Engineer: A phenylalanine on a strand of acyl-CoA thioesterase, offering a minibinder both its ring and its backbone, marks the site in question.

The target sequence is MNRDEHAVRTLEVGDAHQVDIPLRWGDSDCLNHVNNTIYFRMMEEARVRILYEAGYELPGQFGVILAHASCDFLRPLTYPGEVRVTHTVVRIGRSSMDLDLTLEKVGEEGEPYARSRNVLVWVNYQTNRAEPWPARLLERMAAQMRPAA

The starting binder is SKDLQLLLNNKPQLYELMKEVVNKQIPGRAYIYAKDGKLYVKFIDLKGNEILKSVESEDAKKS

This is the structural model for those sequences.
């Protein structure tokens, strides 16, 4: 009888995910400043990667909705380079979670170009109501993230 | 909130609003939220000047 009683951990405050997204010259204006909307696109890309790696499938009856965002745009991004987007879990509620995000250039760690706070909510699209996070989704998200040291 | 959940079903309208309000402005802080059936994007520059724009859902076109 081979039953490993697992060590399946769930999502915890402090869990973090990073993804590196290359800058493209076409995202810049004539002063080599990356458009602020591209910052949001990179943040959204990183969020979607976490969710898809955790088995989130679209289209579906349920979805993750960005309920609130704030973003401090600190320094203009310039081509070339890669942007490292870091999500860090800062709160896990029954149907919502808060994540801190930072945008840094690879090779310039500690010098963020933007900081953001996102509130995500698990929503049933048929009822338009928030519902509790599925335990399996949280476990799979945790598997894609590094726990706090 | 319920307002934001309903309004996020209108994500294309939110994205267009974000393009209008936050494009070209660094440094500063942006906020995205829903209130009273509308989606809002606010941007505040370092001098404290605010740009605030809103959009209602698809059905808000002169209903």
């Amino acid at each position: 009888m081979n039953r490993d009683e697992h060590a399946v951990r769930t999502l915890e405050v402090g869990d973090a995910h990073q993804v590196d997204i290359p800058l493209r010259w076409g995202d810049s204006d004539c002063l080599n400043h990356v458009n602020n909307t591209i910052y949001f696109r990179m943040m959204e890309e990183a969020r979607v990667r976490i969710l898809y790696e955790a088995g989130y499938e679209l289209p579906g009856q349920f979805g993750v909705i960005l309920a609130h965002a704030s973003c401090d745009f600190l320094r203009p991004l310039t081509y070339p380079g890669e942007v490292r987007v870091t999500h860090t879990v800062v709160r896990i509620g029954r149907s919502s979670m808060d994540l801190d995000l930072t945008l840094e250039k690879v090779g310039e760690e500690g010098e963020p170009y933007a900081r953001s706070r996102n509130v995500l909510v698990w929503v049933n699209y048929q009822t338009n109501r928030a519902e509790p996070w599925p335990a399996r989704l949280l476990e799979r998200m945790a598997a894609q993230m590094r726990p706090a040291a | 909130s319920k307002d934001l959940q309903l309004l996020l079903n209108n994500k294309p309208q939110l994205y267009e609003l974000m393009k209008e309000v936050v494009n070209k402005q660094i440094p500063g802080r942006a906020y995205i939220y829903a209130k009273d059936g509308k989606l809002y994007v606010k941007f505040i520059d370092l001098k404290g000047n605010e740009i605030l724009k809103s959009v209602e859902s698809e059905d808000a076109k002169k209903s």

How do they meet?

Analyst: Every structure and outcome here is computed rather than measured, with changes in binding reflecting how a model rates each predicted interface. The binder's first strand pairs with the target's, forming backbone hydrogen bonds to that phenylalanine, Phe73, and to Cys71 and Ala69. Two binder helices and a loop cover the neighboring surface.

Engineer: Binder Arg29, on that strand, lies against target Asp72 and forms a salt bridge with it. What does R29G do?

Analyst: It underperforms the starting design in silico, and the binder has no reliable placement. Glycine removes the charge pair and probably loosens the strand.

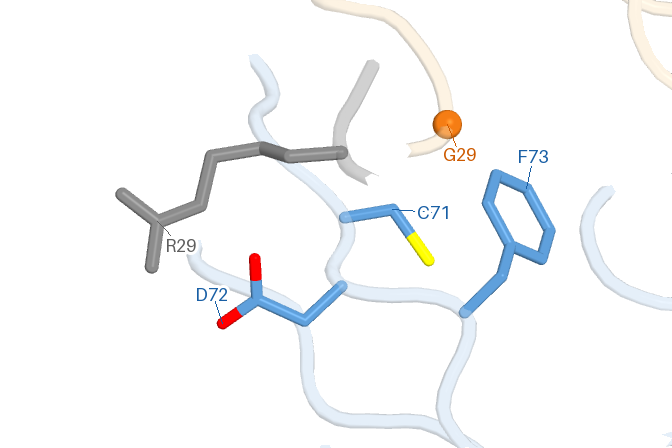
R29G is overlaid on the earlier design's pose, with the old side chain gray, the new residue orange and target Cys71, Asp72 and Phe73 blue. The close-ups each come from a single predicted structure, whose polar contacts are dashed; the text follows the consensus of the predictions, so the two can differ.

Engineer: And R29L, putting leucine opposite target Asp72?

Analyst: This also underperforms in silico, with an uncertain pose. Leucine suits strands, so the two replacements together suggest that the salt bridge matters.

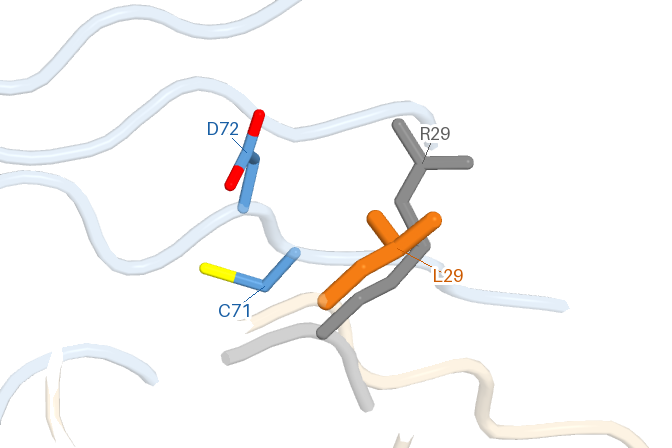
R29L is shown with target Cys71 and Asp72.

Engineer: Met18, in the binder's second helix, rests on target Phe40. How does M18R fare?

Analyst: In silico it underperforms the start. No dependable pose emerges, but a charged group is plausibly a poor cover for that nonpolar ring.

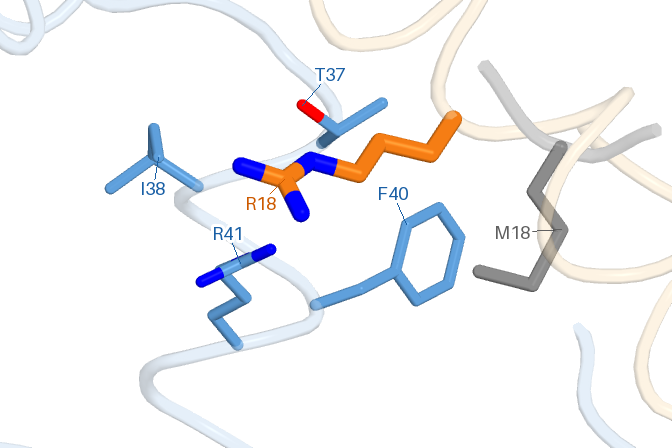
M18R is overlaid on the earlier pose beside target Thr37, Ile38, Phe40 and Arg41.

Engineer: Binder Gly28 begins the strand, bonding backbone to backbone with target Phe73. What about G28E?

Analyst: The design underperforms in silico and cannot be placed with confidence. There may be no room for a side chain where the backbones meet.

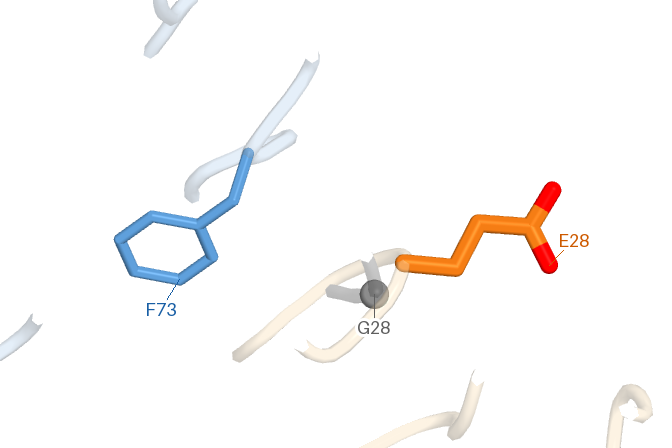
G28E appears beside target Phe73.

Engineer: Asn9, in the binder's first helix, has no lasting target contact. Does N9S matter?

Analyst: It ties with the start in silico. Serine finds no steady partner either, although binder Leu4 gains contact with target Ile65. Asn9 stays.

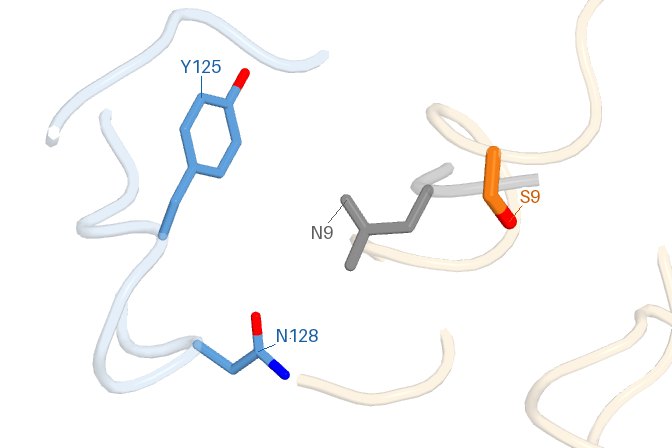
N9S is drawn with target Tyr125 and Asn128.

Engineer: Lys11, in the binder's second helix, forms a salt bridge with target Glu44. What happens with K11A?

Analyst: Predicted binding is about the same, so lysine stays. Alanine loses the bridge, while binder Leu4 shifts from target Ala67 to Val123, and binder Leu7 and Val22 meet target Ile65 and Asn36, respectively. Either the bridge adds little or this packing offsets its loss.

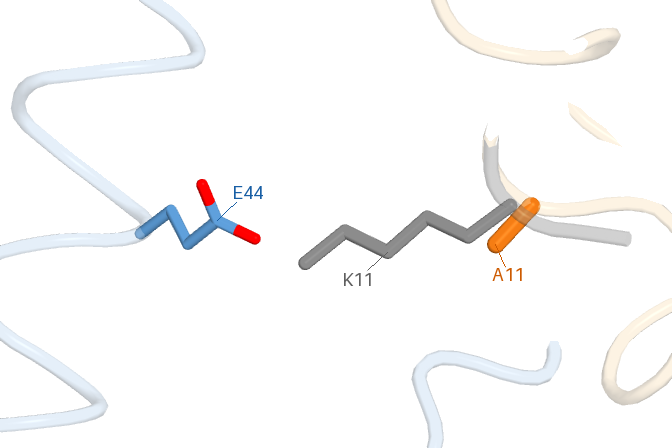
K11A is shown with target Glu44.

Engineer: Binder Pro27, in the loop before the strand, touches target Leu74. What comes of P27L?

Analyst: It outperforms the start in silico and becomes the current lead. Leucine reaches target Arg75 as well as Leu74. The loop's contacts also shift, with binder Asn23 trading its hydrogen bond to target Asn35 for bonds to the backbone of Asn36 and Thr37. Both the longer side chain and a freer backbone may help.

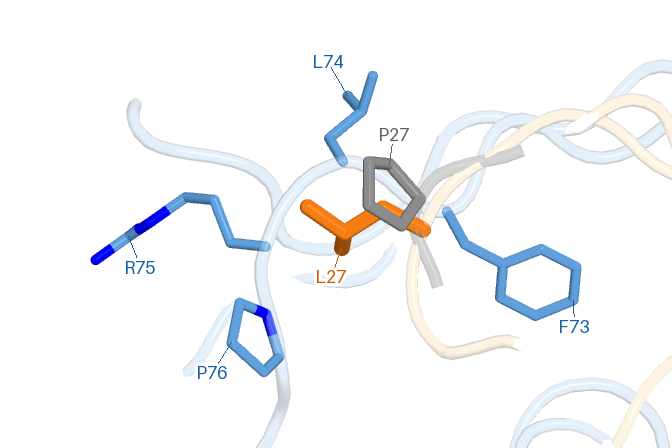
P27L appears with target Phe73, Leu74, Arg75 and Pro76.

Engineer: On that lead, how about G28S, a small replacement for the glycine paired with target Phe73?

Analyst: It underperforms by a wide margin in silico, leaving no trustworthy pose. With both serine and glutamate disfavored, the position probably needs glycine's small size or unusual backbone angles.

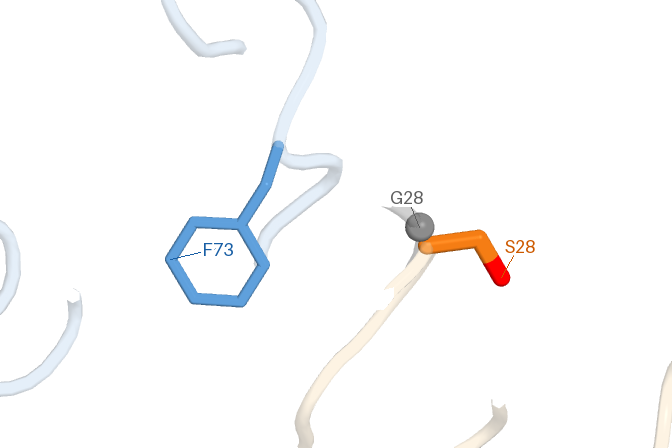
G28S is drawn beside target Phe73.

Engineer: One design combines L7F, V22I and F43Q. In the binder's helices, Leu7 touches target Ala67, and Val22 touches and hydrogen bonds to target Asn36. Phe43, on the binder's second strand, meets target Phe73. What is the result?

Analyst: Together they underperform the current lead in silico. Phe7 contacts target Leu66 and Ala67, and Ile22 contacts target Thr37 and Phe40, but Gln43 only grazes target Asn36 and Phe73. Binder Asn23 also loses its bonds to the target backbone. Lost aromatic packing may contribute, but no single replacement can be blamed.

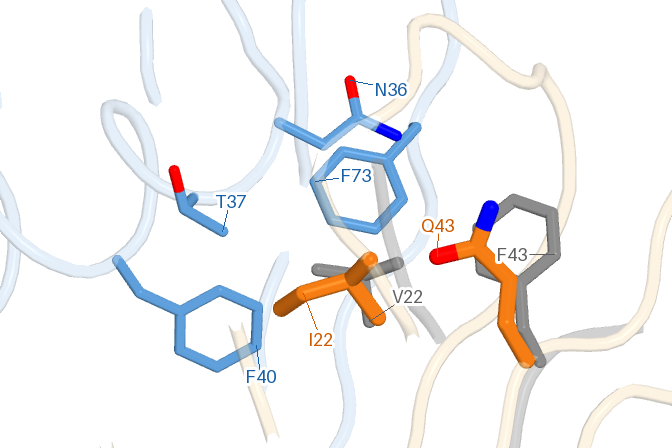
V22I and F43Q are shown with target Asn36, Thr37, Phe40 and Phe73.

Engineer: Asn23, in the binder's loop, hydrogen bonds to target Asn36 and Thr37 and leans on the latter. What does N23G do?

Analyst: The design outperforms in silico and takes over as the current lead. Gly23 makes a backbone hydrogen bond to target Asn35, while binder Val22 reaches target Phe73 and binder Leu27 reaches target Pro76. Glycine may let the loop settle in a way that outweighs the lost bonds.

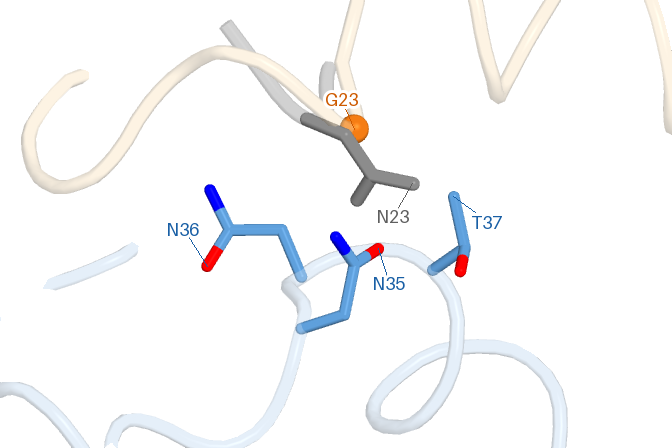
N23G appears with target Asn35, Asn36 and Thr37.

Engineer: Nearby, binder Gln25 has a backbone hydrogen bond to target Asn36. And Q25K?

Analyst: Lysine underperforms in silico. The bond survives, but binder Leu27 loses target Pro76 and binder Leu4 loses target Val123. The local contacts do not explain why.

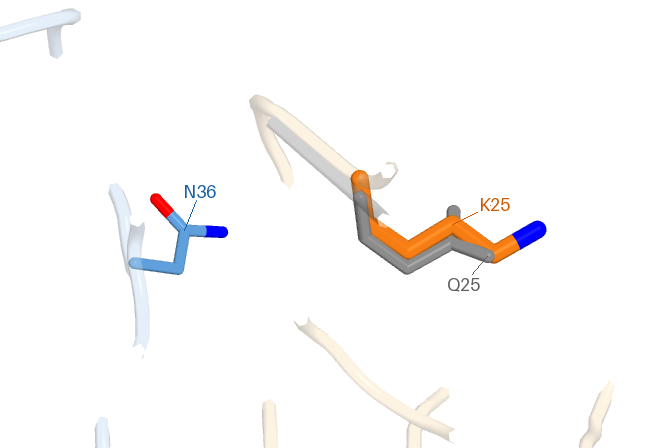
Q25K is shown beside target Asn36.

Engineer: Leu8, in the binder's first helix, sits against target Ile65 and Tyr125. How does L8M compare?

Analyst: It comes out level with the current lead in silico and is not kept. Methionine holds only Ile65, suggesting that this position's contact with Tyr125 is dispensable.

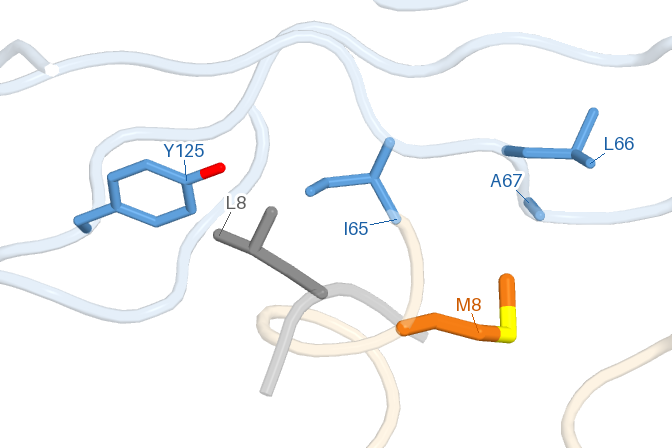
L8M is drawn with target Ile65, Leu66, Ala67 and Tyr125.

Engineer: What if that same leucine takes a charge, as L8E?

Analyst: That outperforms in silico, and the current lead now carries it. Glu8 still touches target Ile65 and forms a salt bridge with target Arg47, despite lying near the like charge of target Glu44. Binder Gln5 also gains target Tyr125 and Asn128. Since methionine makes no difference, the charge pair or the helix's new contacts are likely reasons.

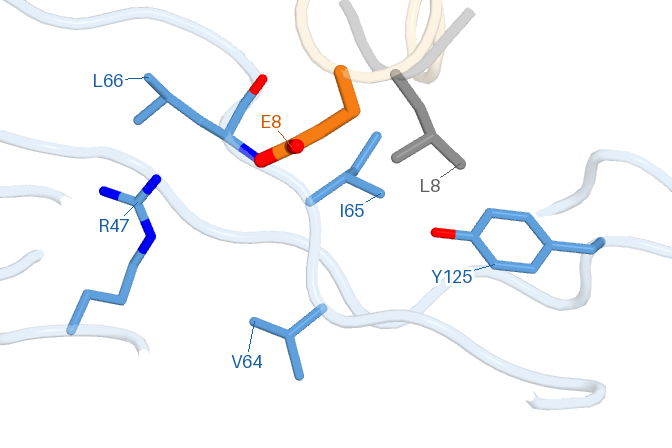
L8E appears with target Arg47, Ile65 and Tyr125.

Engineer: Consider Q5M, G23N and I32Y together. Binder Gln5 touches target Val123 and Tyr125 and hydrogen bonds to Asn128, and binder Gly23 bonds to target Asn35. Ile32, on the binder's first strand, touches target Phe40 and pairs with Ala69. How does this design fare?

Analyst: It underperforms the current lead in silico. Met5 adds target Ile65 but loses the hydrogen bond, Asn23 returns to target Asn36 and Thr37, and Tyr32 keeps both partners. Undoing the favorable glycine is a plausible cause, though this design does not isolate it.

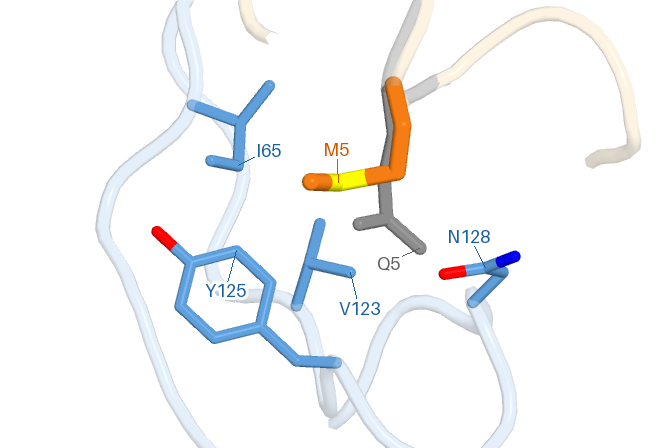
Q5M is shown with target Ile65, Val123, Tyr125 and Asn128.

Engineer: Now take K19Q, V22I and Y31E. In the binder's second helix, Lys19 only brushes target Thr37, and Val22 touches target Asn36 and Phe73. On its first strand, Tyr31 lies against target Ser70. What follows?

Analyst: This combination outperforms in silico, and all three enter the current lead. Gln19 hydrogen bonds to target Asn35. Ile22 adds target Thr37 and Phe40, plus a backbone bond to Asn36, and Glu31 touches and hydrogen bonds to target His68. Fuller packing and new polar partners could both help, but the credit cannot be divided, and V22I also occurs in a design that underperforms.

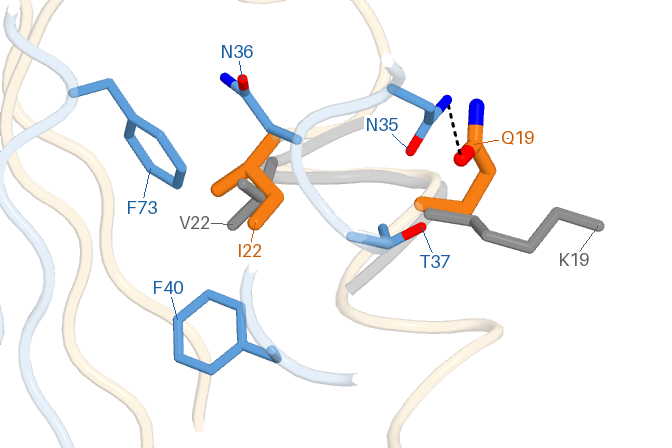
V22I and K19Q appear with target Asn35, Asn36, Thr37, Phe40 and Phe73.

Engineer: Binder Phe43 still rests on target Phe73. What does adding a hydroxyl through F43Y do?

Analyst: The prediction hardly moves, and phenylalanine stays. Tyrosine has no stable target contact, so that ring contact seems inessential in this lead.

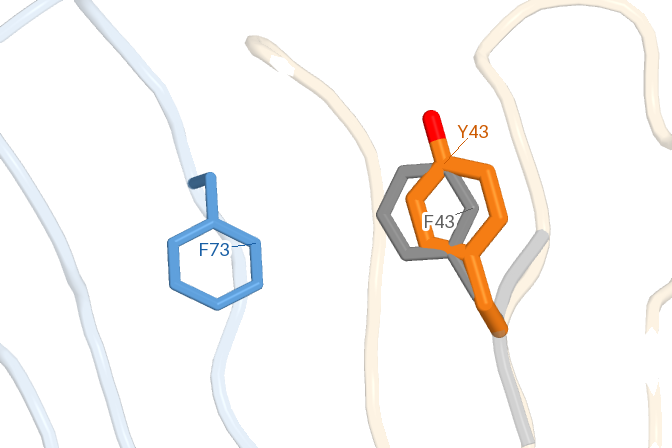
F43Y is drawn with target Phe73.

Engineer: Ile26, in the binder's loop, touches target His33 and Pro76 and makes a backbone bond to Asn36. And I26V?

Analyst: The two are comparable in silico, so isoleucine remains. Valine keeps the bond and Pro76 but misses His33, which apparently adds little.

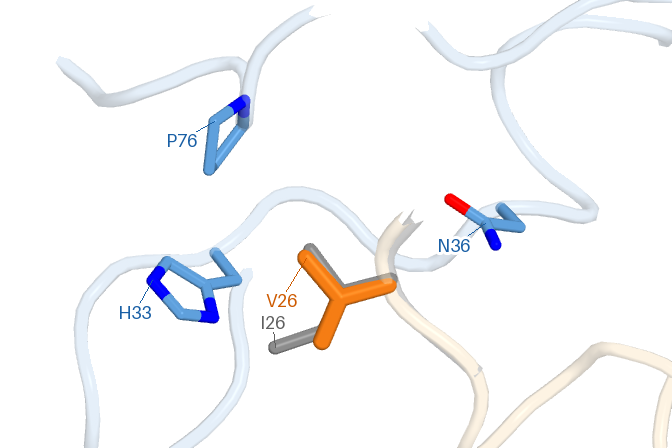
I26V is shown with target His33, Asn36 and Pro76.

Engineer: Back in the first helix, binder Leu7 touches target Ala67. What about L7M?

Analyst: It roughly matches the current lead in silico and is not carried forward. Methionine also reaches target Leu66, with no evident benefit.

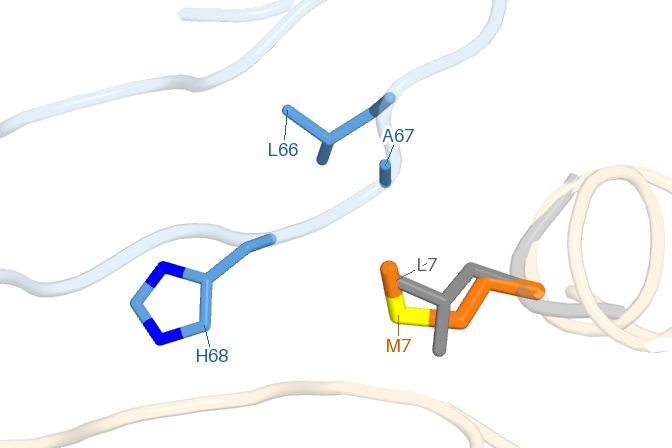
L7M appears with target Leu66, Ala67 and His68.

Engineer: Which design ranks highest overall?

Analyst: The one carrying L8E, K19Q, V22I, N23G, P27L and Y31E. It far outperforms the start in silico, and its interface is confidently predicted.

Its sequence is SKDLQLLENNKPQLYELMQEVIGKQILGRAEIYAKDGKLYVKFIDLKGNEILKSVESEDAKKS

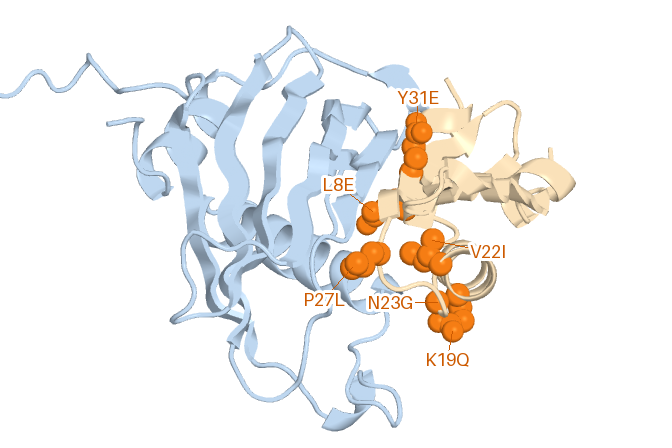
The whole complex shows the target in pale blue and the binder in pale orange, with side chains that differ from the start as orange spheres.

Engineer: So what does this target want from a binder?

Analyst: The predictions favor a strand whose Gly28, Ala30 and Ile32 pair with target Phe73, Cys71 and Ala69, with binder Arg29 opposite target Asp72. They favor nonpolar cover for target Phe40, supplied by binder Met18, Ile22 and Ile32. In the binder's loop, they prefer a flexible Gly23 and a Leu27 that spans target Leu74 to Pro76.

Glutamate is preferred at binder position 8, although its bridge to target Arg47 does not persist in the best design. Binder Gln19 and Glu31 offer hydrogen bonds to target Asn35 and His68, but are supported only as part of a combination.

On the binder, the predictions argue against a side chain at position 28, losing the arginine at 29, arginine at 18 and lysine at 25.